A minibinder for a leafhopper peptidoglycan recognition protein

The surface we are looking at is a patchwork of helix, strand and loop, with aromatic and aliphatic side chains set among positively charged ones. It belongs to our target, peptidoglycan recognition protein 1-like from Macrosteles quadrilineatus. Every structure and outcome here is a computational prediction, and none comes from an assay.

The target sequence, possibly a single domain, is: MEDLRFVTRQQWRAQPSSFVPTMNPPAKMIMFGFPQQQYAPKGKPWLGSRPSYESAVSEIKFIQKMDLKKYPDIKYNFLIAPDGIVFEGRGWDKVPTLPSKYRIFSHLSYYIMFIGDFINEPPGDEYYIARNQLLQFGVRHNYLCKRFLLYTLNSNIKSPNEAYDFNKRSLTGSKF

The starting binder, 66 residues long, is: MDLEKMDMEQLAIALGLYFRKYGVNYSAIYEDNIVRVFDENGKQIAIFYIPKDLRKYIIDFLKANQ

This is the structural model for those sequences.
Amino acid sequence: MEDLRFVTRQQWRAQPSSFVPTMNPPAKMIMFGFPQQQYAPKGKPWLGSRPSYESAVSEIKFIQKMDLKKYPDIKYNFLIAPDGIVFEGRGWDKVPTLPSKYRIFSHLSYYIMFIGDFINEPPGDEYYIARNQLLQFGVRHNYLCKRFLLYTLNSNIKSPNEAYDFNKRSLTGSKF
Amino acid sequence: MDLEKMDMEQLAIALGLYFRKYGVNYSAIYEDNIVRVFDENGKQIAIFYIPKDLRKYIIDFLKANQ
Repeated sequence: MEDLRFVTRQQWRAQPSSFVPTMNPPAKMIMFGFPQQQYAPKGKPWLGSRPSYESAVSEIKFIQKMDLKKYPDIKYNFLIAPDGIVFEGRGWDKVPTLPSKYRIFSHLSYYIMFIGDFINEPPGDEYYIARNQLLQFGVRHNYLCKRFLLYTLNSNIKSPNEAYDFNKRSLTGSKF
Repeated sequence: MDLEKMDMEQLAIALGLYFRKYGVNYSAIYEDNIVRVFDENGKQIAIFYIPKDLRKYIIDFLKANQ
């Protein structure tokens, strides 16, 4: 758990949310995805080649602003930024808004999103290390089942073996 | 969970949840009318393809093992 860098809603100055249903722990599944063009500012899916903390905060604020148009809060429980910084979205205590096809699983899932432009490059190891640390925290504190299912929602990344590569990097409850 | 309302991708997710409920870290992926099962190391350990009623087979399996 050392080196997990966590930024609360208060620290990134999230907008207040409307009512979001309370999660009934432990969750059984992690839904995982990447933000794509739908969240990017016009013509700029991610700013710069190495985004700063300030640019990550700006991106997350933008994502929340867009999500608030349809939903009571940013859709994700957690977002992971460059350098492995974990941002609190809805957190451990609230049900996420999954895409409509997967919404039947929302009440038993946490939704995690990587922030970045991954069209031409896969996410770096620092993202997966941070995800691993976050999930270990979740299992240790009984937010997440030991034997959780990790499911990758997003296939917009143009790289070989995308679905299987994420599954190969996924944590299993047997390691916790 | 209403299995009868799920499409094949959702049923593959439900299979993964079933496996973990019974103590194994297997995953299932639906693609091109095929359901593939993988172990925790990403090795394919089973395949279910184009039987006449693949959907019915998977639903019956999940119901019988709830």

Each step edits the best binder so far, which we call the reference. The starting design has no reliable pose on the target, so we begin without contacts to read.

Step 1 changes Ile13 to Arg in the binder's first helix. On a quick pass, this seems to hurt predicted binding. No trustworthy pose emerges, so we cannot say what the charged side chain meets.

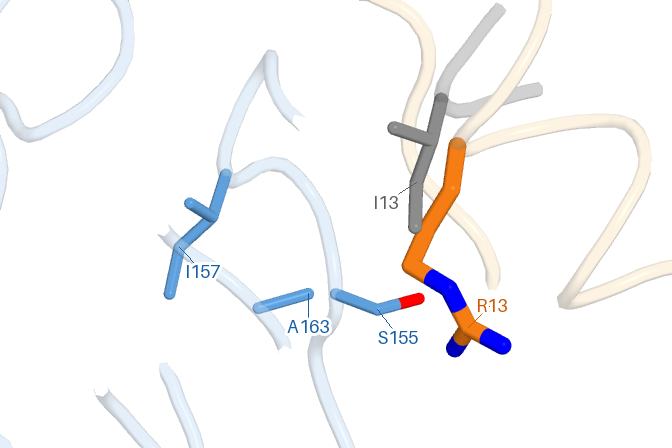
Ile13 to Arg near target Ser155, Ile157 and Ala163, with the old binder overlaid on the new pose, the old side chain gray, the new one orange and the target blue. In every panel, a dashed line is a polar contact in that particular model; the text goes by what most predictions agree on, which may be fewer bonds.

Step 2 combines Glu9 to Trp in the first helix, Ile29 to Val in the first strand and Glu40 to His in a loop. Together they make the modelled binding worse. The placement stays uncertain, and no single edit can be blamed.

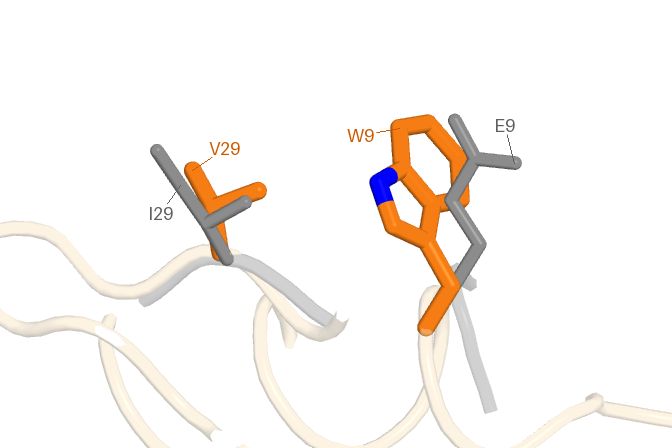
Glu9 to Trp and Ile29 to Val, with the old binder overlaid on the new pose and no target residue near enough to draw.

Step 3 tries Ile13 to Phe. Introduced into the reference, it produces a loss in predicted binding. The ring keeps the position hydrophobic but is bulkier, although without a pose we cannot confirm crowding.

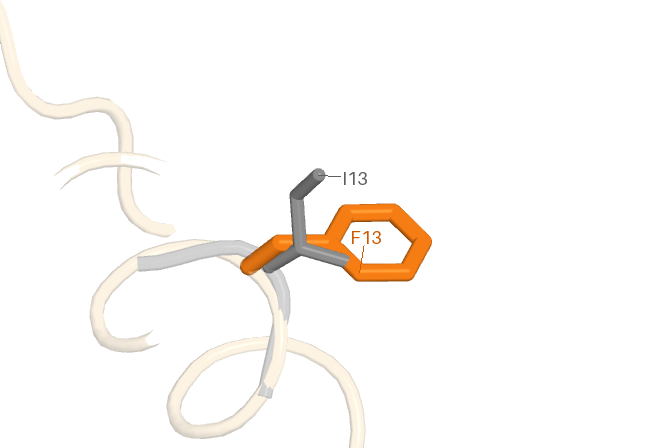
Ile13 to Phe, with the old binder overlaid on the new pose and no target residue within drawing range.

Step 4 changes Leu17 to His, a turn further along the helix. This seems to hurt predicted binding. The pose remains unresolved, but a polar ring may be a poor substitute for a greasy side chain.

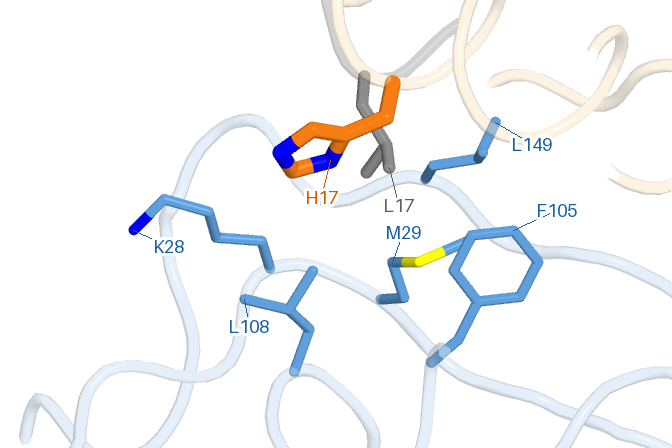
Leu17 to His with target Lys28, Met29, Phe105, Leu108 and Leu149.

Step 5 changes Lys21 to Glu, reversing a charge on the same helix. The binder is now predicted to bind better, and this becomes the reference. A credible pose appears, with Glu21 forming a salt bridge to target Lys28. Plausibly, attraction has replaced repulsion between lysines.

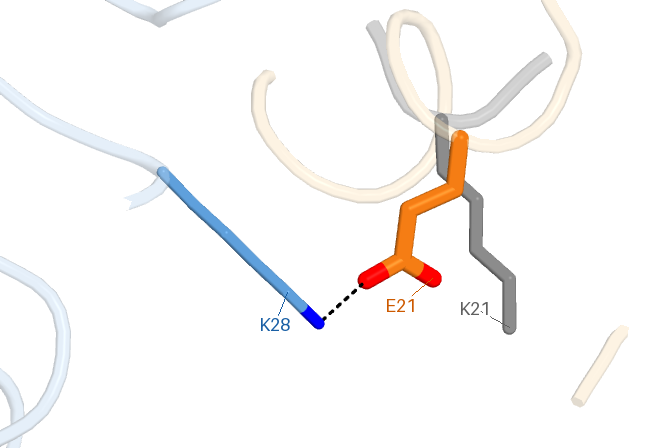
Lys21 to Glu beside target Lys28.

Step 6 changes Glu31 to Phe, where the first strand makes a salt bridge to target Lys158. There is essentially no net change in computed binding, so the reference stays. The binder shifts and Phe31 lies against target Lys158, Ser159 and Pro160, while binder Ile29 reaches target Tyr164 and binder Arg36 reaches target Pro160. New packing may simply offset the lost charge pair.

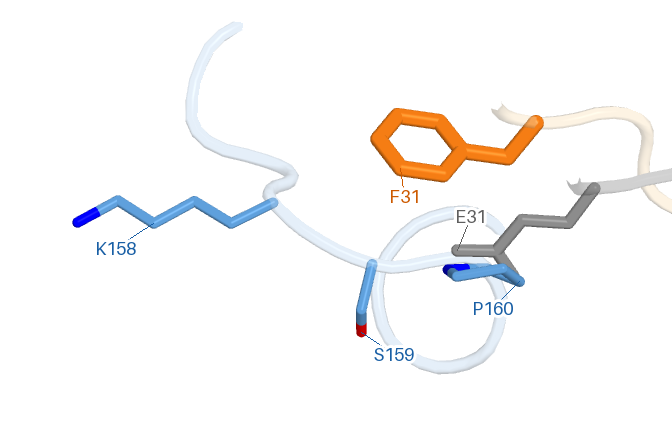
Glu31 to Phe with target Lys158, Ser159 and Pro160.

Step 7 changes Met1 to Phe at the binder's tip, which rests on target Phe105. The edit seems neutral for predicted binding and is not kept. The ring also reaches target His107 and Leu108, but extra contact at a probably mobile terminus may be worth little.

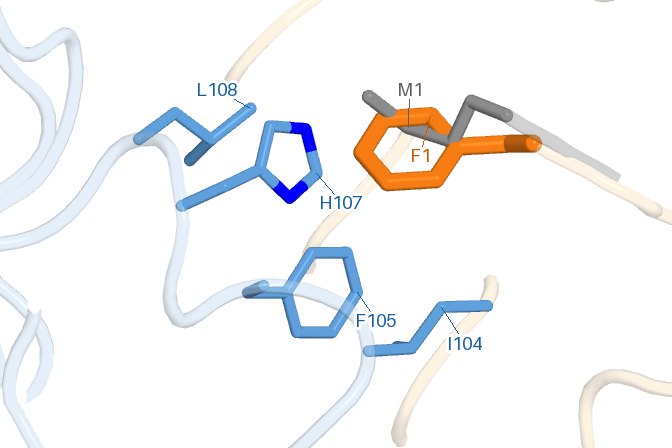
Met1 to Phe with target Ile104, Phe105, His107 and Leu108.

Step 8 combines Glu9 to Ala, Leu17 to Pro and Val24 to Pro. Glu9 pairs with target Lys101 and hydrogen-bonds to target Tyr102 and Tyr151. Leu17 sits against target Lys28, Phe105 and Leu149, and Val24 grazes target Arg147. The variant is predicted to bind far worse, and its pose becomes unreliable. Alanine cannot make those polar bonds and proline tends to break a helix, so either could be responsible.

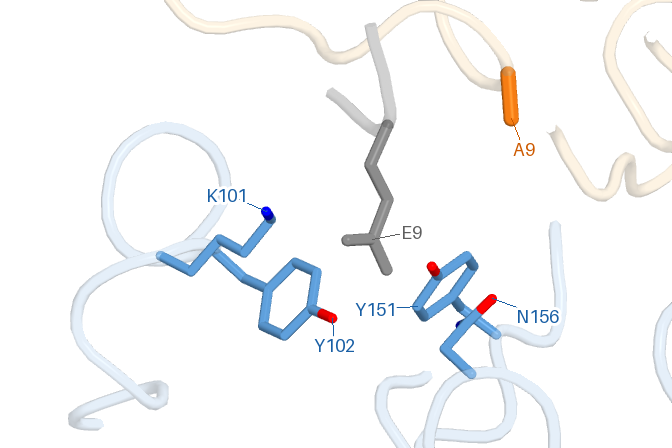
Glu9 to Ala, overlaid on the earlier pose, with target Lys101, Tyr102, Tyr151 and Asn156.

Step 9 brings Asp7 to Glu, Gln10 to Asp and Ser27 to Thr. Asp7 forms a salt bridge with target Lys101, Gln10 hydrogen-bonds to that lysine's backbone and leans on target Phe105, and Ser27 brushes target Leu149. The set produces a large loss in predicted binding, leaving no dependable pose. One suspect is Asp10, whose short side chain cannot donate a hydrogen bond as glutamine can.

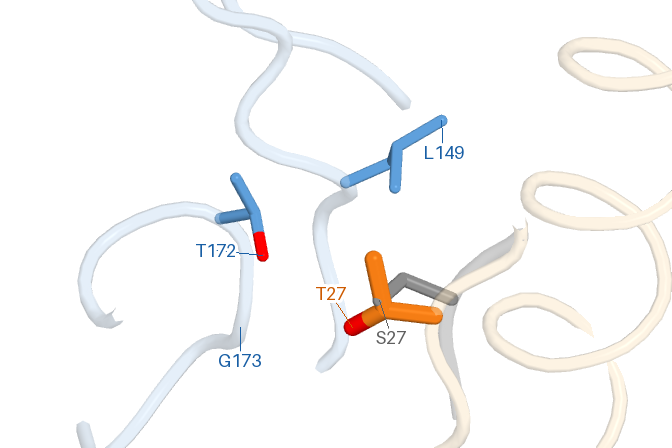
Ser27 to Thr, overlaid on the earlier pose, with target Leu149, Thr172 and Gly173.

Step 10 makes Ala14 to Ile, Glu21 to Tyr and Gly23 to Tyr. Ala14 just reaches target Phe105, Glu21 pairs with target Lys28, and the backbone of Gly23 hydrogen-bonds to target Arg147. This seems to hurt predicted binding badly. The pose is lost, perhaps through added bulk, the missing charge or both.

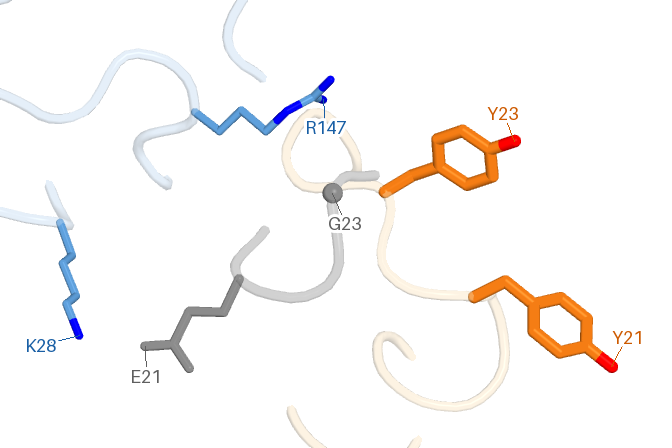
Glu21 to Tyr and Gly23 to Tyr, overlaid on the earlier pose, with target Lys28 and Arg147.

Step 11 combines Arg20 to Gln, Gly23 to Met and Glu40 to Leu. Arg20 lies along target Arg147, Phe148 and Leu149, hydrogen-bonding to the Phe148 backbone. Gly23 bonds to target Arg147, and Glu40 skims target Ser174 and Lys175. The modelled binding gets worse, with no convincing pose. Replacing the loop glycine may matter, but the edits cannot be separated.

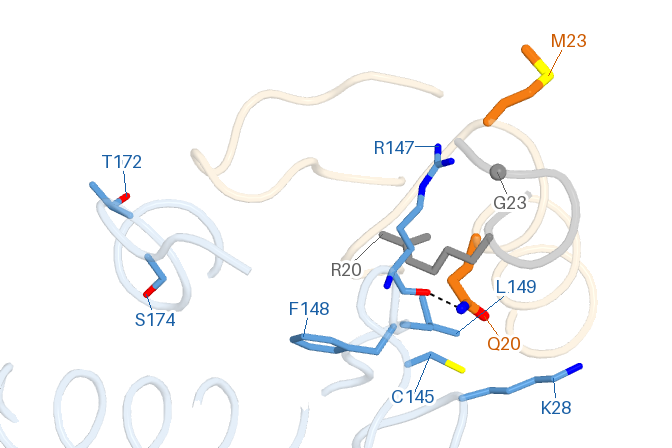
Arg20 to Gln and Gly23 to Met with target residues including Lys28, Arg147, Phe148 and Leu149.

Step 12 brings Ser27 to Glu, Asn41 to Tyr in a loop and Ile59 to Lys in the second helix. Ser27 brushes target Leu149, while the other two have no lasting contact. They produce a large gain in predicted binding, and all three enter the reference. The binder shifts, setting Glu27 against target Leu171, Gln10 against target Ile104 and Leu17 against target Leu108. The Glu21 salt bridge and the Gly23 hydrogen bond disappear, and Tyr41 and Lys59 make no steady contact. Better seating of the helix may explain the gain, though no edit can claim it alone.

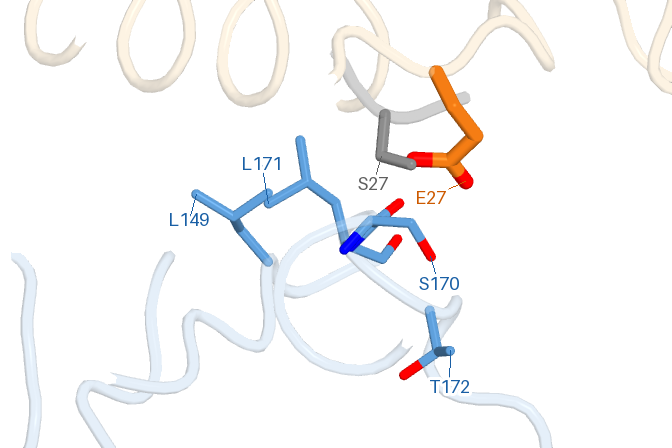
Ser27 to Glu with target Leu149, Ser170, Leu171 and Thr172.

Step 13 makes Asp7 to Asn, Ile13 to Leu and Ile29 to Val. Asp7 pairs with target Lys101, Ile13 nestles among target Met29, Tyr102, Phe105 and Tyr151, and Ile29 grazes target Phe166. Predicted binding seems to suffer greatly. In the shifted pose, Asn7 and Val29 lose steady contact, and Leu13 keeps the aromatics but misses target Met29. Given the Arg and Phe results, isoleucine's shape may matter at 13, although this step does not isolate it.

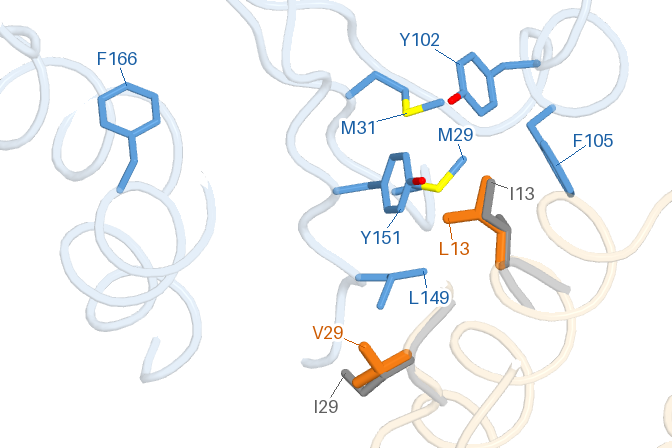
Ile13 to Leu and Ile29 to Val with target residues including Met29, Tyr102, Phe105, Tyr151 and Phe166.

Step 14 changes Asn25 to Asp, in a loop where the asparagine hydrogen-bonds to target Arg147. The variant is predicted to bind about the same, and we keep the reference. The pose moves and the bond becomes a salt bridge, whose benefit may be cancelled by the cost of stripping water from the charges.

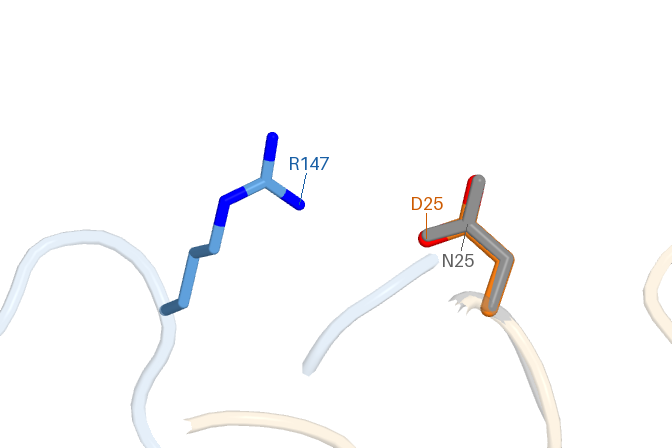
Asn25 to Asp beside target Arg147, with the old binder overlaid on the new pose.

Step 15 changes Gly23 to Trp, at a position now only lightly touching target Arg147. It produces a large loss in computed binding. Tryptophan adds no real contact, the binder moves, and its Arg20 comes away from target Phe148 and Leu149. Every replacement tried at 23 has been in a losing variant, which suggests the loop needs glycine's small size or flexibility.

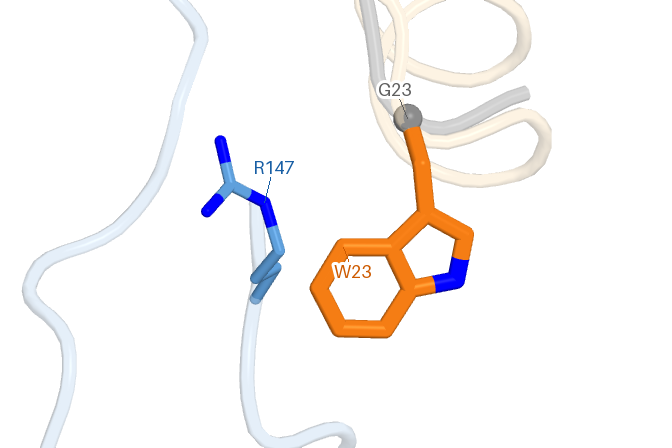
Gly23 to Trp beside target Arg147.

Step 16 changes Arg20 to Glu. The arginine lies against target Arg147, Phe148, Leu149 and Leu171, hydrogen-bonding to the backbones of Phe148 and Leu171. The reversal seems neutral for predicted binding, so Arg20 stays. In a shifted pose, Glu20 keeps only target Arg147 but adds a salt bridge to it, which may compensate for the lost packing.

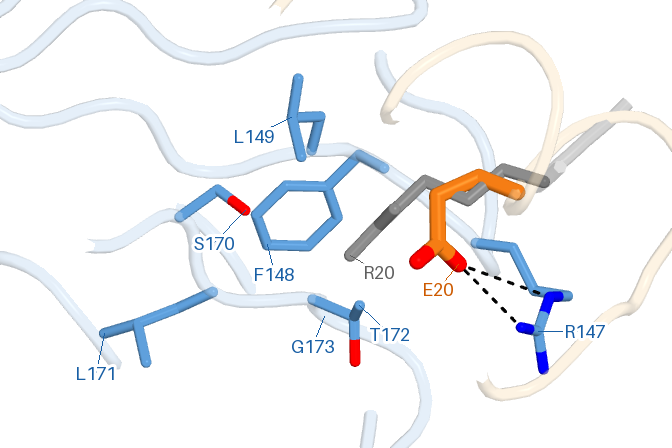
Arg20 to Glu with target residues including Arg147, Phe148, Leu149 and Leu171.

Step 17 combines Asp7 to Asn, Glu31 to Lys and Ile50 to Lys. Asp7 pairs with target Lys101, while Glu31 and the loop residue Ile50 have no steady partner in this reference. The modelled binding improves, and all three are carried forward. Asn7 and Lys50 make no lasting contact, but Lys31 hydrogen-bonds to the backbone of target Ile157 and lies along target Lys158 and Ser159. As the pose shifts, binder Ile29, Arg36 and Phe38 gather on target Pro160. This added packing may drive the gain, and the Asp7 salt bridge appears dispensable here.

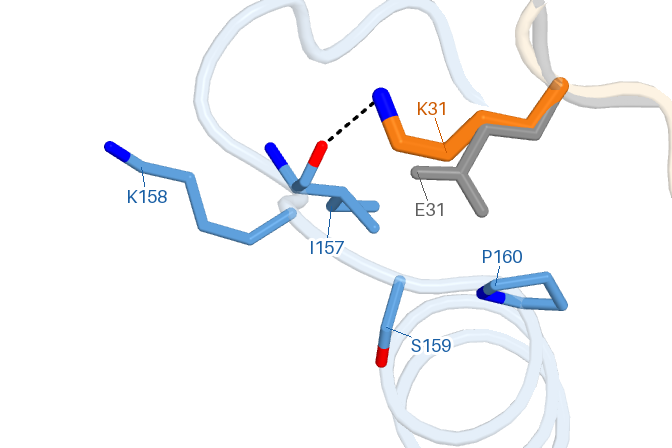
Glu31 to Lys with target Ile157, Lys158, Ser159 and Pro160, the old binder overlaid on the new pose.

That design is the best overall, with a confidently modelled interface and far better predicted binding than the start. It carries the edits of steps 5, 12 and 17.

Its sequence is: MDLEKMNMEQLAIALGLYFREYGVNYEAIYKDNIVRVFDEYGKQIAIFYKPKDLRKYIKDFLKANQ

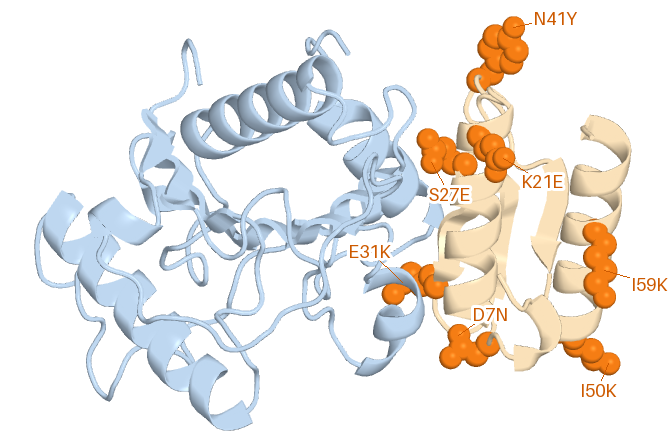
The final complex, with the target pale blue, the binder pale orange and the side chains that differ from the start as orange spheres.

So what does this target want? The predictions favor a helix that lays aliphatic side chains, Ile13 and Leu17, on the patch around target Phe105, with Met1 and Met6 alongside. Polar residues secure the rim: Glu9 engages target Lys101, Tyr102 and Tyr151, and Gln10 bonds to the Lys101 backbone. Position 20 meets target Arg147 with either Arg or Glu. At 21, Glu is favored over Lys, even though the final pose shows only its backbone bonding to target Arg147.

The predictions also favor bringing the binder's sheet onto target Pro160 and Tyr164, through hydrophobic Ile29 and Phe38 and the long side chains of Glu27 and Arg36, with Lys31 reaching the neighboring target loop. They argue against Arg or Phe at 13, His at 17 and bulk in place of Gly23, and less directly against proline in the helix. An extra contact or salt bridge, by itself, often leaves predicted binding where it was.